Scientist: How does a binder cover a site where greasy side chains from helices, strands and loops lie beside charged ones? The target is a muconolactone isomerase domain-containing protein from Pseudomonadota, and the binder is a nanobody.

The target sequence is: MQYLVMISRSENASSMSVGKQDIEAEAEYVRRLYASGVVRQIWLRAEGGACMISEADDEDRLNQLLSELPLVKSGFLAAPQISQLRSYSGFGPRSN

The starting nanobody is: EVQLVESGGGLVQAGGSLRLSCVASGIGANLDWMAWYRQPPGNERDWVATIYGFLDVVADSVKGRFTVSRDNAKNTLYLQMNSLEPEDTATYYCWDELNKIWGQGTLVTVSS

Predicted starting complex, target first:
């Protein structure tokens, strides 16, 4: 199943200590999610934050994988917002 | 063949401010994962700040005084340095993590 994931800073981010090593760990985990096919696309939003197109067996499994993101786990990033996606059927054959 | 050129260094008195710029150019240049490092005289390069995606972080030693930012339209990374101290005296380098490229550096001297 495919999901839209929205990622943003938590309201606690300004009070947290985040260093170079934390950024490197985050980048490595996202790379692993991409290599495994869990993250298909990741984009930065112009208004801030990021969004992903993700694939997983179900929403609970995706949430479990995303909760292990180092900066989500630490609370620097807010819990990712997950929305299930469905195929757009409007490109199908038109009848009648 | 990404190139990084820093500028904005100079002599400033303690308590003063400077803004450093790093202009990225060449095929493959982008500002998705950029950092500032500094090398004090006779010492190793120390990490100062990073931009990674929408994230911007600074080293604890400069937190509250330094801010990293970028202007994608100008392919320019900035380091705003406020409340400068003599300990901030160093050559400041721009680093492109994805291309593994350093700039040539810009010297900042903070006098007491």
């Amino acid at each position: 199943m495919q999901y839209l994931v929205m990622i943003s800073r938590s309201e606690n981010a300004s009070s947290m200590s985040v260093g170079k090593q934390d950024i490197e760990a985050e980048a490595e985990y996202v790379r692993r999610l991409y290599a495994s096919g869990v993250v298909r696309q990741i984009w930065l939003r112009a208004e801030g934050g990021a969004c992903m197109i993700s694939e997983a067996d179900d929403e609970d499994r995706l949430n479990q994988l995303l909760s292990e993101l180092p900066l989500v786990k630490s609370g620097f990033l807010a819990a990712p917002q997950i929305s299930q996606l469905r195929s757009y059927s409007g490109f199908g054959p038109r009848s009648n | 063949e990404v190139q990084l050129v820093e500028s904005g260094g100079g002599l400033v008195q303690a308590g003063g401010s400077l803004r450093l710029s790093c202009v990225a150019s060449g095929i493959g240049a982008n500002l998705d994962w950029m950092a500032w490092y500094r090398q004090p005289p006779g010492n190793e390069r120390d990490w100062v700040a990073t931009i990674y995606g929408f994230l911007d972080v600074v080293a604890d030693s400069v937190k509250g005084r330094f801010t990293v930012s970028r202007d994608n339209a100008k392919n320019t990374l900035y380091l705003q340095m406020n409340s400068l101290e003599p300990e901030d005296t160093a050559t400041y380098y721009c680093w492109d993590e994805l291309n593994k490229i350093w700039g040539q550096g810009t010297l900042v001297t903070v006098s007491s």

Colleague: It has to bury nonpolar surface while leaving charges with water or a partner. All the structures and binding outcomes here are computed, not measured. Numbering runs sequentially along each chain, not by an antibody scheme.

Scientist: In the binder's CDR2 loop, Y52 rests on target I23 and A27, L55 on I23, and F54 among target I7, S8, L44, G49, A50 and L77. Does combining Y52L, F54Y and L55G reduce binding?

Colleague: Yes, predicted binding falls, and no reliable pose emerges. Lost nonpolar contact may be responsible, but no single substitution can be blamed.

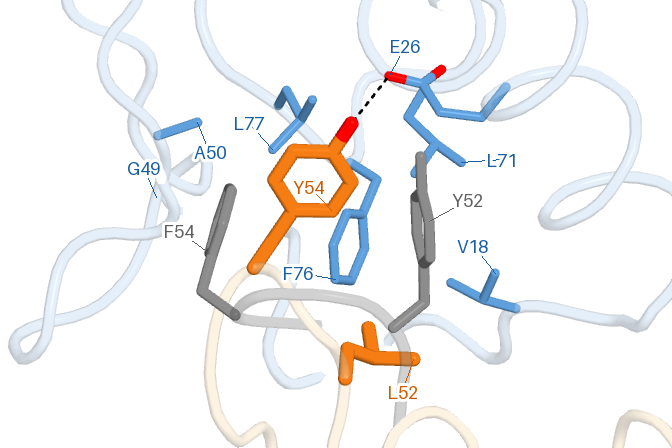
F54Y and Y52L near target G49, A50 and L77, with old side chains gray, new ones orange and target residues blue. The close-ups each come from a single predicted structure, whose polar contacts are dashed; the discussion ignores those that don't recur across predictions.

Scientist: Binder L55 and V57 both touch target I23, and V57 also meets target V18. Say whether L55S with V57G raises binding.

Colleague: It doesn't; it lowers predicted binding and leaves the placement uncertain. Serine and glycine probably offer that greasy patch too little surface.

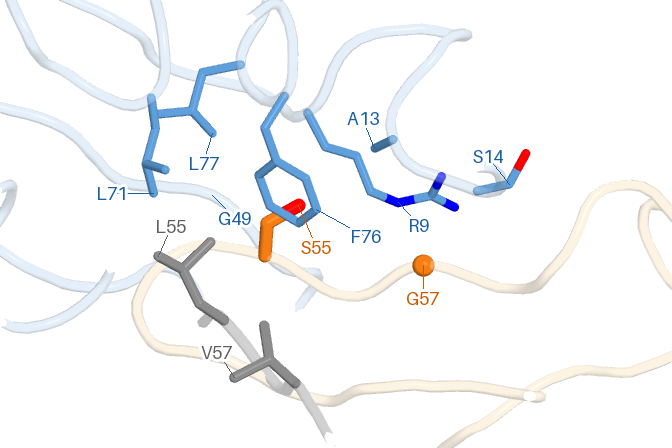
L55S and V57G near target R9, F76 and L77.

Scientist: Binder T50 grazes target I23, G53 grazes target L44, and F54 sits in its pocket. Is the T50F, G53Q, F54Y candidate an improvement or a regression over the running best?

Colleague: A predicted regression, with no dependable pose. Every substitution adds bulk, so crowding is plausible.

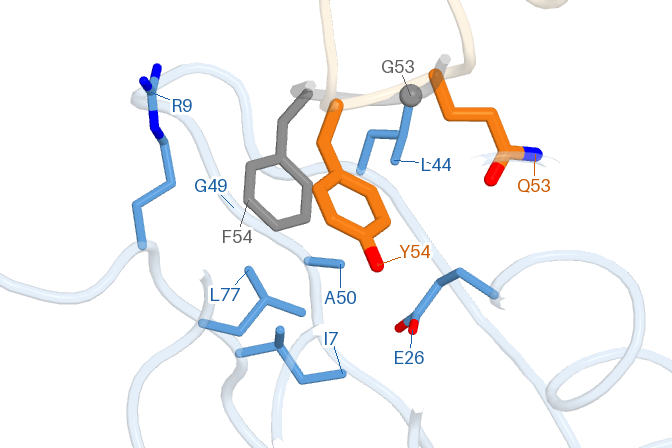
F54Y and G53Q near target I7, L44 and L77.

Scientist: Would Y52T with G53V hurt how this binder sticks? They replace the ring on target I23 and A27 and the glycine beside target L44.

Colleague: Yes, they're predicted to hurt. The new contacts are unresolved, though threonine probably cannot cover the helix as tyrosine does.

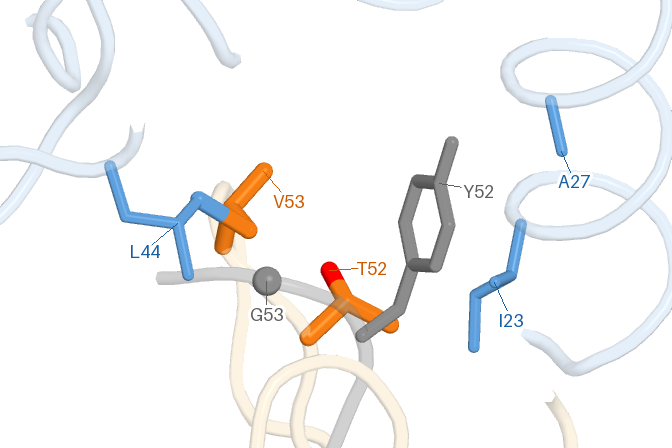
Y52T and G53V beside target I23, A27 and L44.

Scientist: Y52S removes that same ring, while V57Y adds one where valine meets target V18 and I23. Does the pair reduce binding?

Colleague: Yes, computed binding drops, without a clear pose. A ring elsewhere in the loop seems not to compensate, and may itself fit poorly.

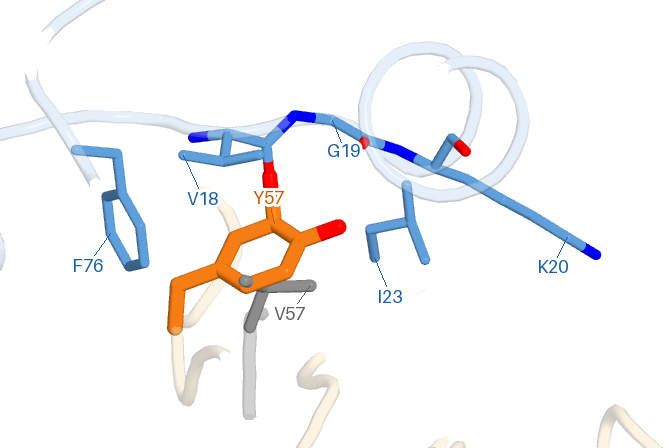
V57Y near target V18, I23 and F76.

Scientist: In CDR1, binder W33 lies against target I23 and A27. Say whether W33Y raises binding when paired with G53H, beside target L44.

Colleague: It doesn't; modelled binding weakens, and the geometry is uncertain. The smaller ring may cover less helix, or histidine may suit its nonpolar neighbor poorly.

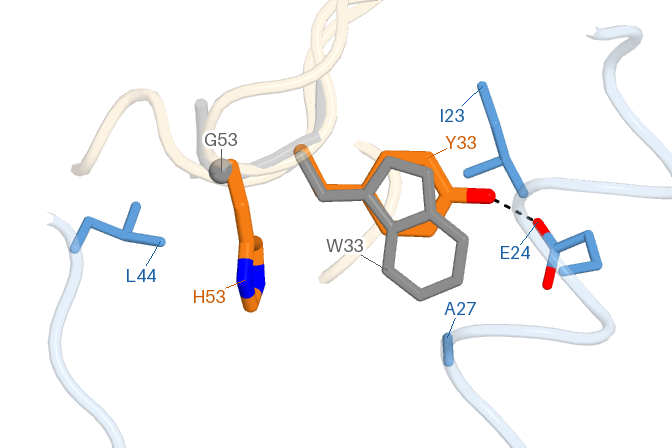
W33Y and G53H near target I23, A27 and L44.

Scientist: Binder L55 leans on target I23. Is L55I alone an improvement or a regression?

Colleague: A predicted improvement, and it becomes the running best. I55 now contacts target F76, and binder F54 gains contact with target R9. Branching closer to the backbone may seat the loop better while keeping it hydrophobic.

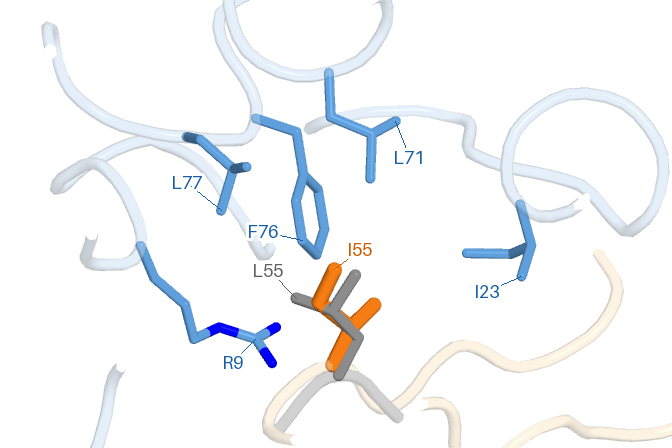
L55I among target R9, I23 and F76.

Scientist: Binder G53 only brushes target L44, and D56 forms a salt bridge with target R9. Would G53L with D56E hurt?

Colleague: No, the pair is expected to help, actually, and both carry forward. L53 settles against target L44, while E56 scarcely meets R9. The added hydrophobic contact plausibly outweighs the lost salt bridge, though neither substitution is seen alone.

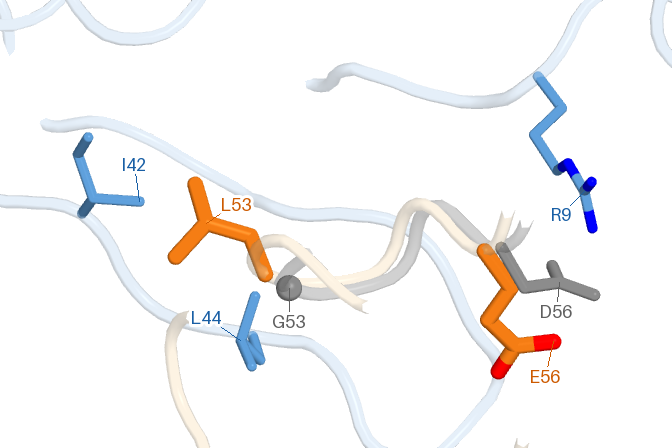
D56E and G53L beside target R9, I42 and L44.

Scientist: Binder F54 fills its pocket, now including target R9, and V57 touches target V18, I23 and F76. Does F54P with V57T reduce binding?

Colleague: Yes, predicted binding falls sharply, with no trustworthy pose. Proline removes the aromatic ring and constrains the backbone, while threonine brings a hydroxyl to a greasy patch; either could be costly.

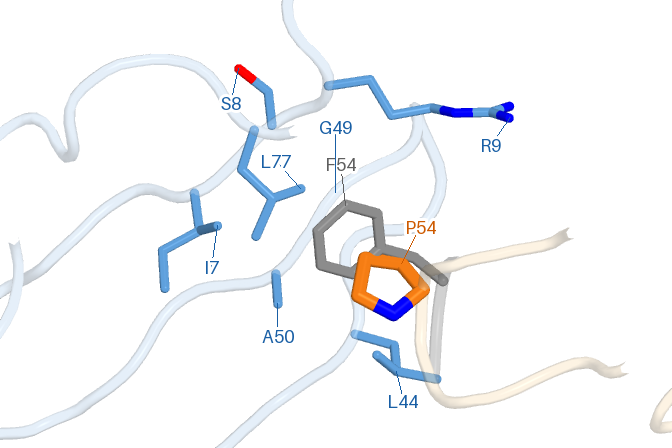
F54P, laid onto the earlier design's pose, among target I7, L44 and L77.

Scientist: Binder W33 currently touches target I23, E24 and A27. Say whether W33Y by itself raises binding.

Colleague: It doesn't; it lowers predicted binding. Y33 keeps target I23 and A27 but loses E24, while binder F54 loses target R9 and binder V57 loses target F76. The smaller ring may shift how CDR2 sits.

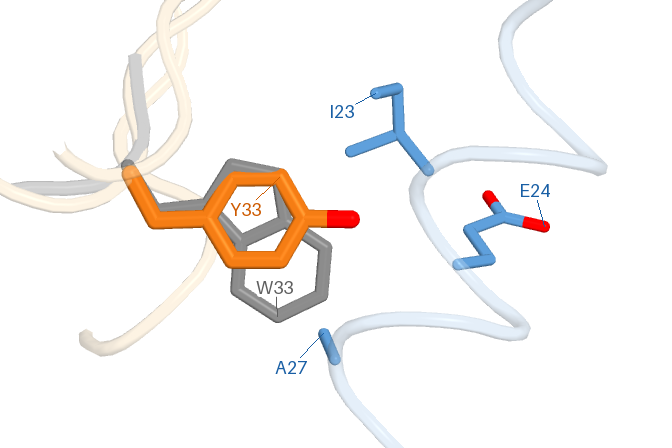
W33Y against target I23, E24 and A27.

Scientist: Binder T50 skims target I23, Y52 covers I23 and A27, and E56 skims target R9. Is the T50V, Y52R, E56D candidate an improvement or a regression?

Colleague: A large predicted regression, with the placement unresolved. Arginine's charge on a nonpolar helix face is a suspect, though its effect isn't isolated.

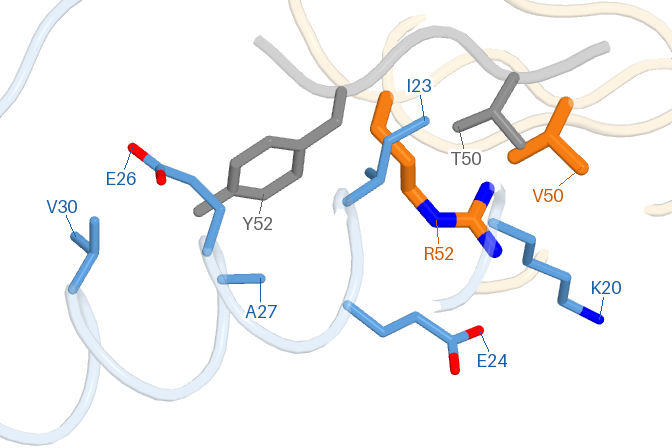
Y52R and T50V near target I23, E24 and A27.

Scientist: Would V57D hurt, replacing the valine against target V18, I23 and F76?

Colleague: Yes, it's predicted to hurt badly. No convincing pose remains, but this substitution stands alone. Burying a carboxylate among hydrophobic side chains probably strips away its water without supplying a partner.

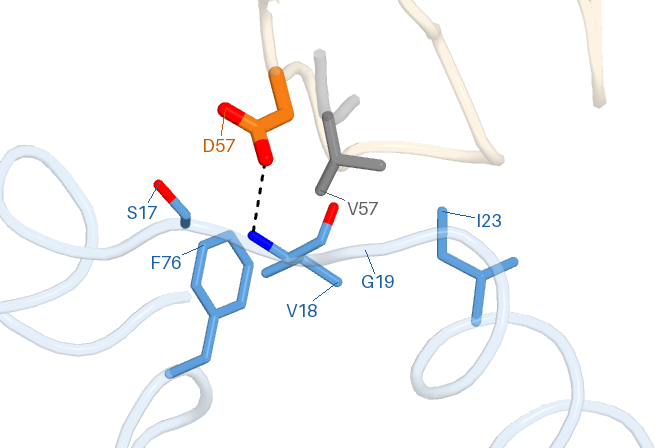
V57D near target V18, I23 and F76.

Scientist: Take Y52F on the target helix, F54N in the pocket by target L44, and V57I at the patch around target V18. Does that reduce binding?

Colleague: Yes, greatly, in the prediction. F52 keeps target I23 and A27, and I57 meets target V18, G19 and I23, but not F76. N54 hydrogen-bonds through its backbone to target R9 and also bonds to the backbone of target G49. Binder K63 loses a hydrogen bond to the backbone of target S14. The new polar bonds probably cannot repay the lost aromatic packing.

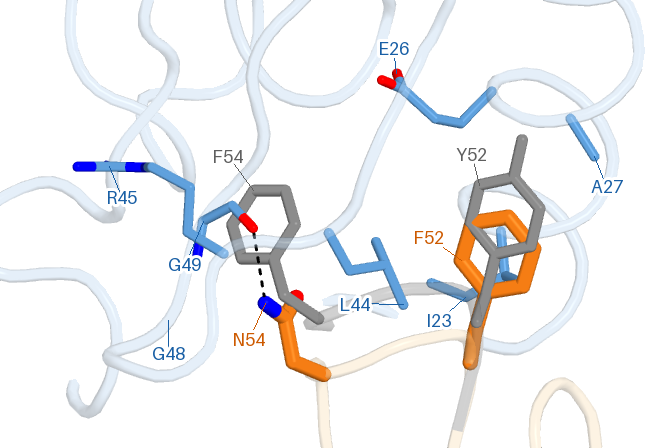
F54N and Y52F near target I23, A27 and G49.

Scientist: Binder K100, in CDR3, has no lasting contact with the target. Say whether K100G raises binding.

Colleague: It doesn't; predicted binding is about flat, so the running best stays. Glycine makes no steady contact either, which may explain the indifference.

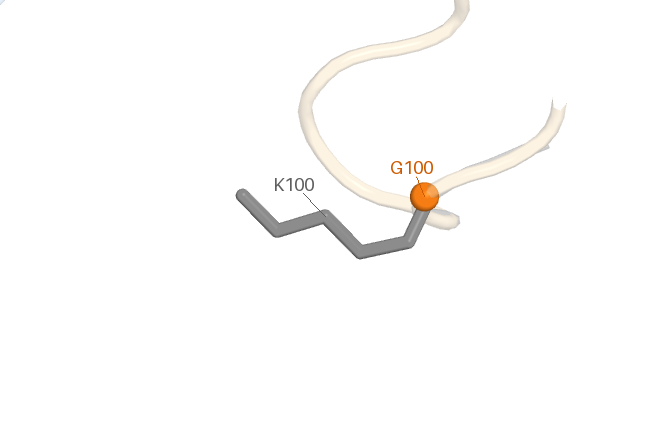
K100G, with no target residue near enough to draw.

Scientist: Now combine W33Y, at target I23, E24 and A27, with N99A and K100G, where neither residue steadily touches the target. Is that an improvement or a regression?

Colleague: A predicted improvement, and all three join the running best. Y33 touches target I23 and A27, A99 and G100 make no steady contact, and binder V57 loses target F76. These contacts don't explain the gain. Since W33Y alone does worse and K100G alone is neutral, N99A or the combination presumably matters.

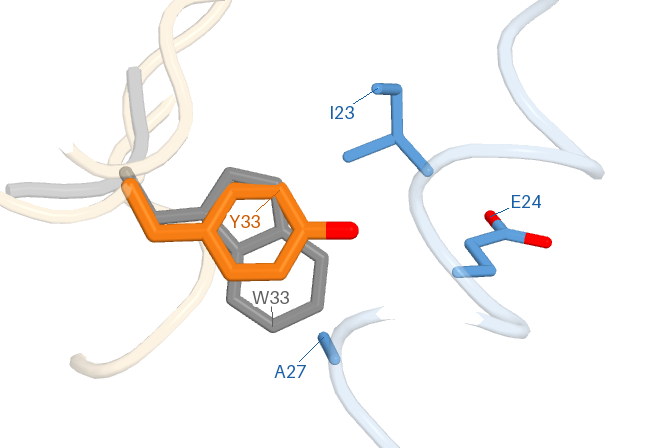
W33Y beside target I23, E24 and A27.

Scientist: Binder Y52 still covers target I23 and A27, and F54 occupies the pocket lined by target I7, L44 and L77. Would Y52R with F54H hurt?

Colleague: Yes, it's predicted to hurt severely, leaving no settled pose. Both replacements are more polar, which probably suits these nonpolar surfaces poorly.

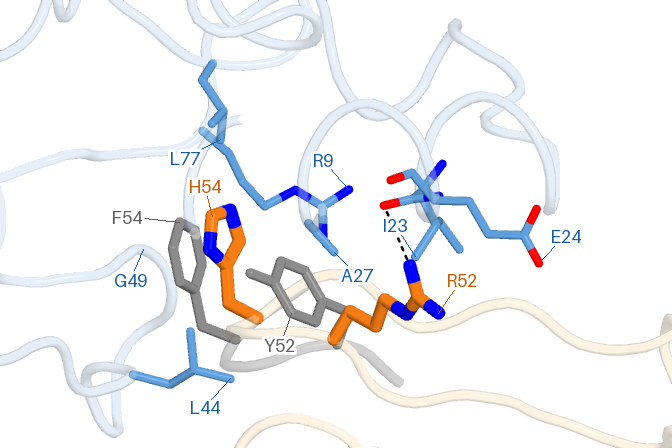
F54H and Y52R near target I23, L44 and L77.

Scientist: Binder Y33 touches target I23 and A27, I55 touches target F76 and L77, and V58 brushes target V18. Does combining Y33F, I55V and V58Q reduce binding?

Colleague: Yes, computed binding drops steeply. Without a reliable pose, the missing hydroxyl, shorter branch and added amide all remain possible causes.

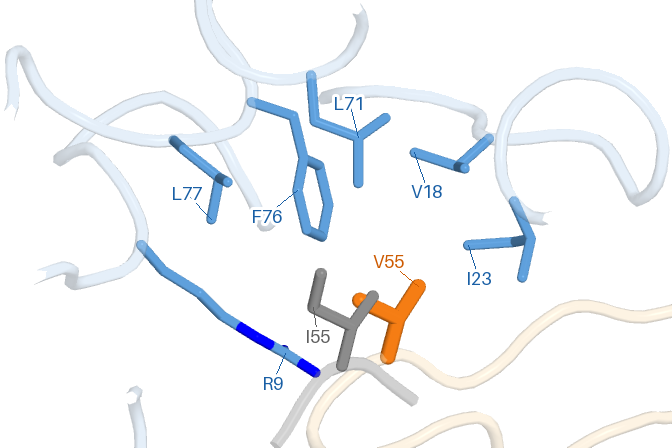
I55V near target I23, F76 and L77.

Scientist: Say whether Y52N, F54I and V57L together raise binding. They replace the ring on the helix, the ring in the pocket and the valine on target V18 and I23.

Colleague: They don't; predicted binding is far lower, and the contacts are uncertain. Shape may matter as well as greasiness at binder positions 54 and 57, although Y52N could account for the loss.

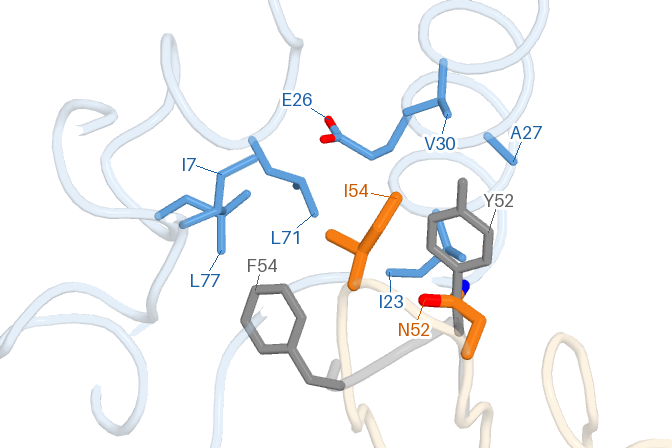
F54I and Y52N, laid onto the earlier design's pose, near target I7, I23 and A27.

Scientist: Binder L53 rests on target I42 and L44, between Y52 on the helix and F54 in the pocket. Is the Y52F, L53F, F54L candidate an improvement or a regression?

Colleague: A large predicted regression, with no clear placement. All three replacements are hydrophobic, which suggests that the fit depends on particular shapes, or perhaps on tyrosine's hydroxyl.

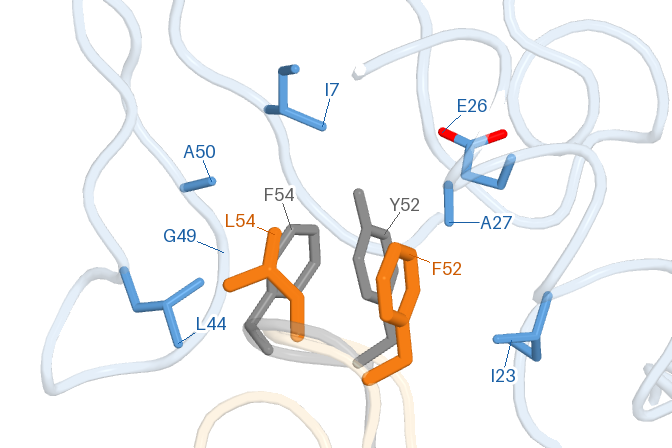
F54L and Y52F near target I23, A27 and L44.

Scientist: Which candidate is best overall?

Colleague: The one carrying W33Y, G53L, L55I, D56E, N99A and K100G. It is predicted to bind far better than the start, with a confidently modelled interface.

Its sequence is: EVQLVESGGGLVQAGGSLRLSCVASGIGANLDYMAWYRQPPGNERDWVATIYLFIEVVADSVKGRFTVSRDNAKNTLYLQMNSLEPEDTATYYCWDELAGIWGQGTLVTVSS

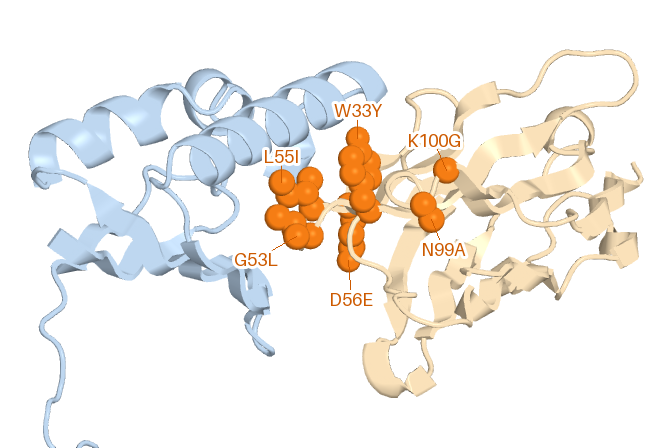
The whole final complex, with the target pale blue, the binder pale orange and side chains that differ from the start as orange spheres.

Scientist: So what does this target want from a binder?

Colleague: The predictions favor a closely fitted hydrophobic CDR2. That means aromatic Y52 on target I23 and A27, and F54 in the pocket around target I7, L44 and L77. Every candidate replacing either does worse, though always with other substitutions present. Branched aliphatic side chains complete the patch: L53 on target I42 and L44, I55 on target F76 and L77, and V57 on target V18 and I23. Binder position 33 adds a ring against the helix, with tyrosine favored only alongside the CDR3 substitutions.

Around that core, binder W47 lies on target G19 and K20. Hydrogen bonds join binder Y37 to target K20, D60 to target S17, K63 to the backbone of target M16, and the E56 backbone to target R9. Binder E97 sits near target E24, a possible repulsion that remains untested.

The predictions argue against a negative charge at binder position 57 and, less directly, against polar or smaller replacements for the rings at 52 and 54. They favor keeping those rings and refining the nonpolar packing beside them.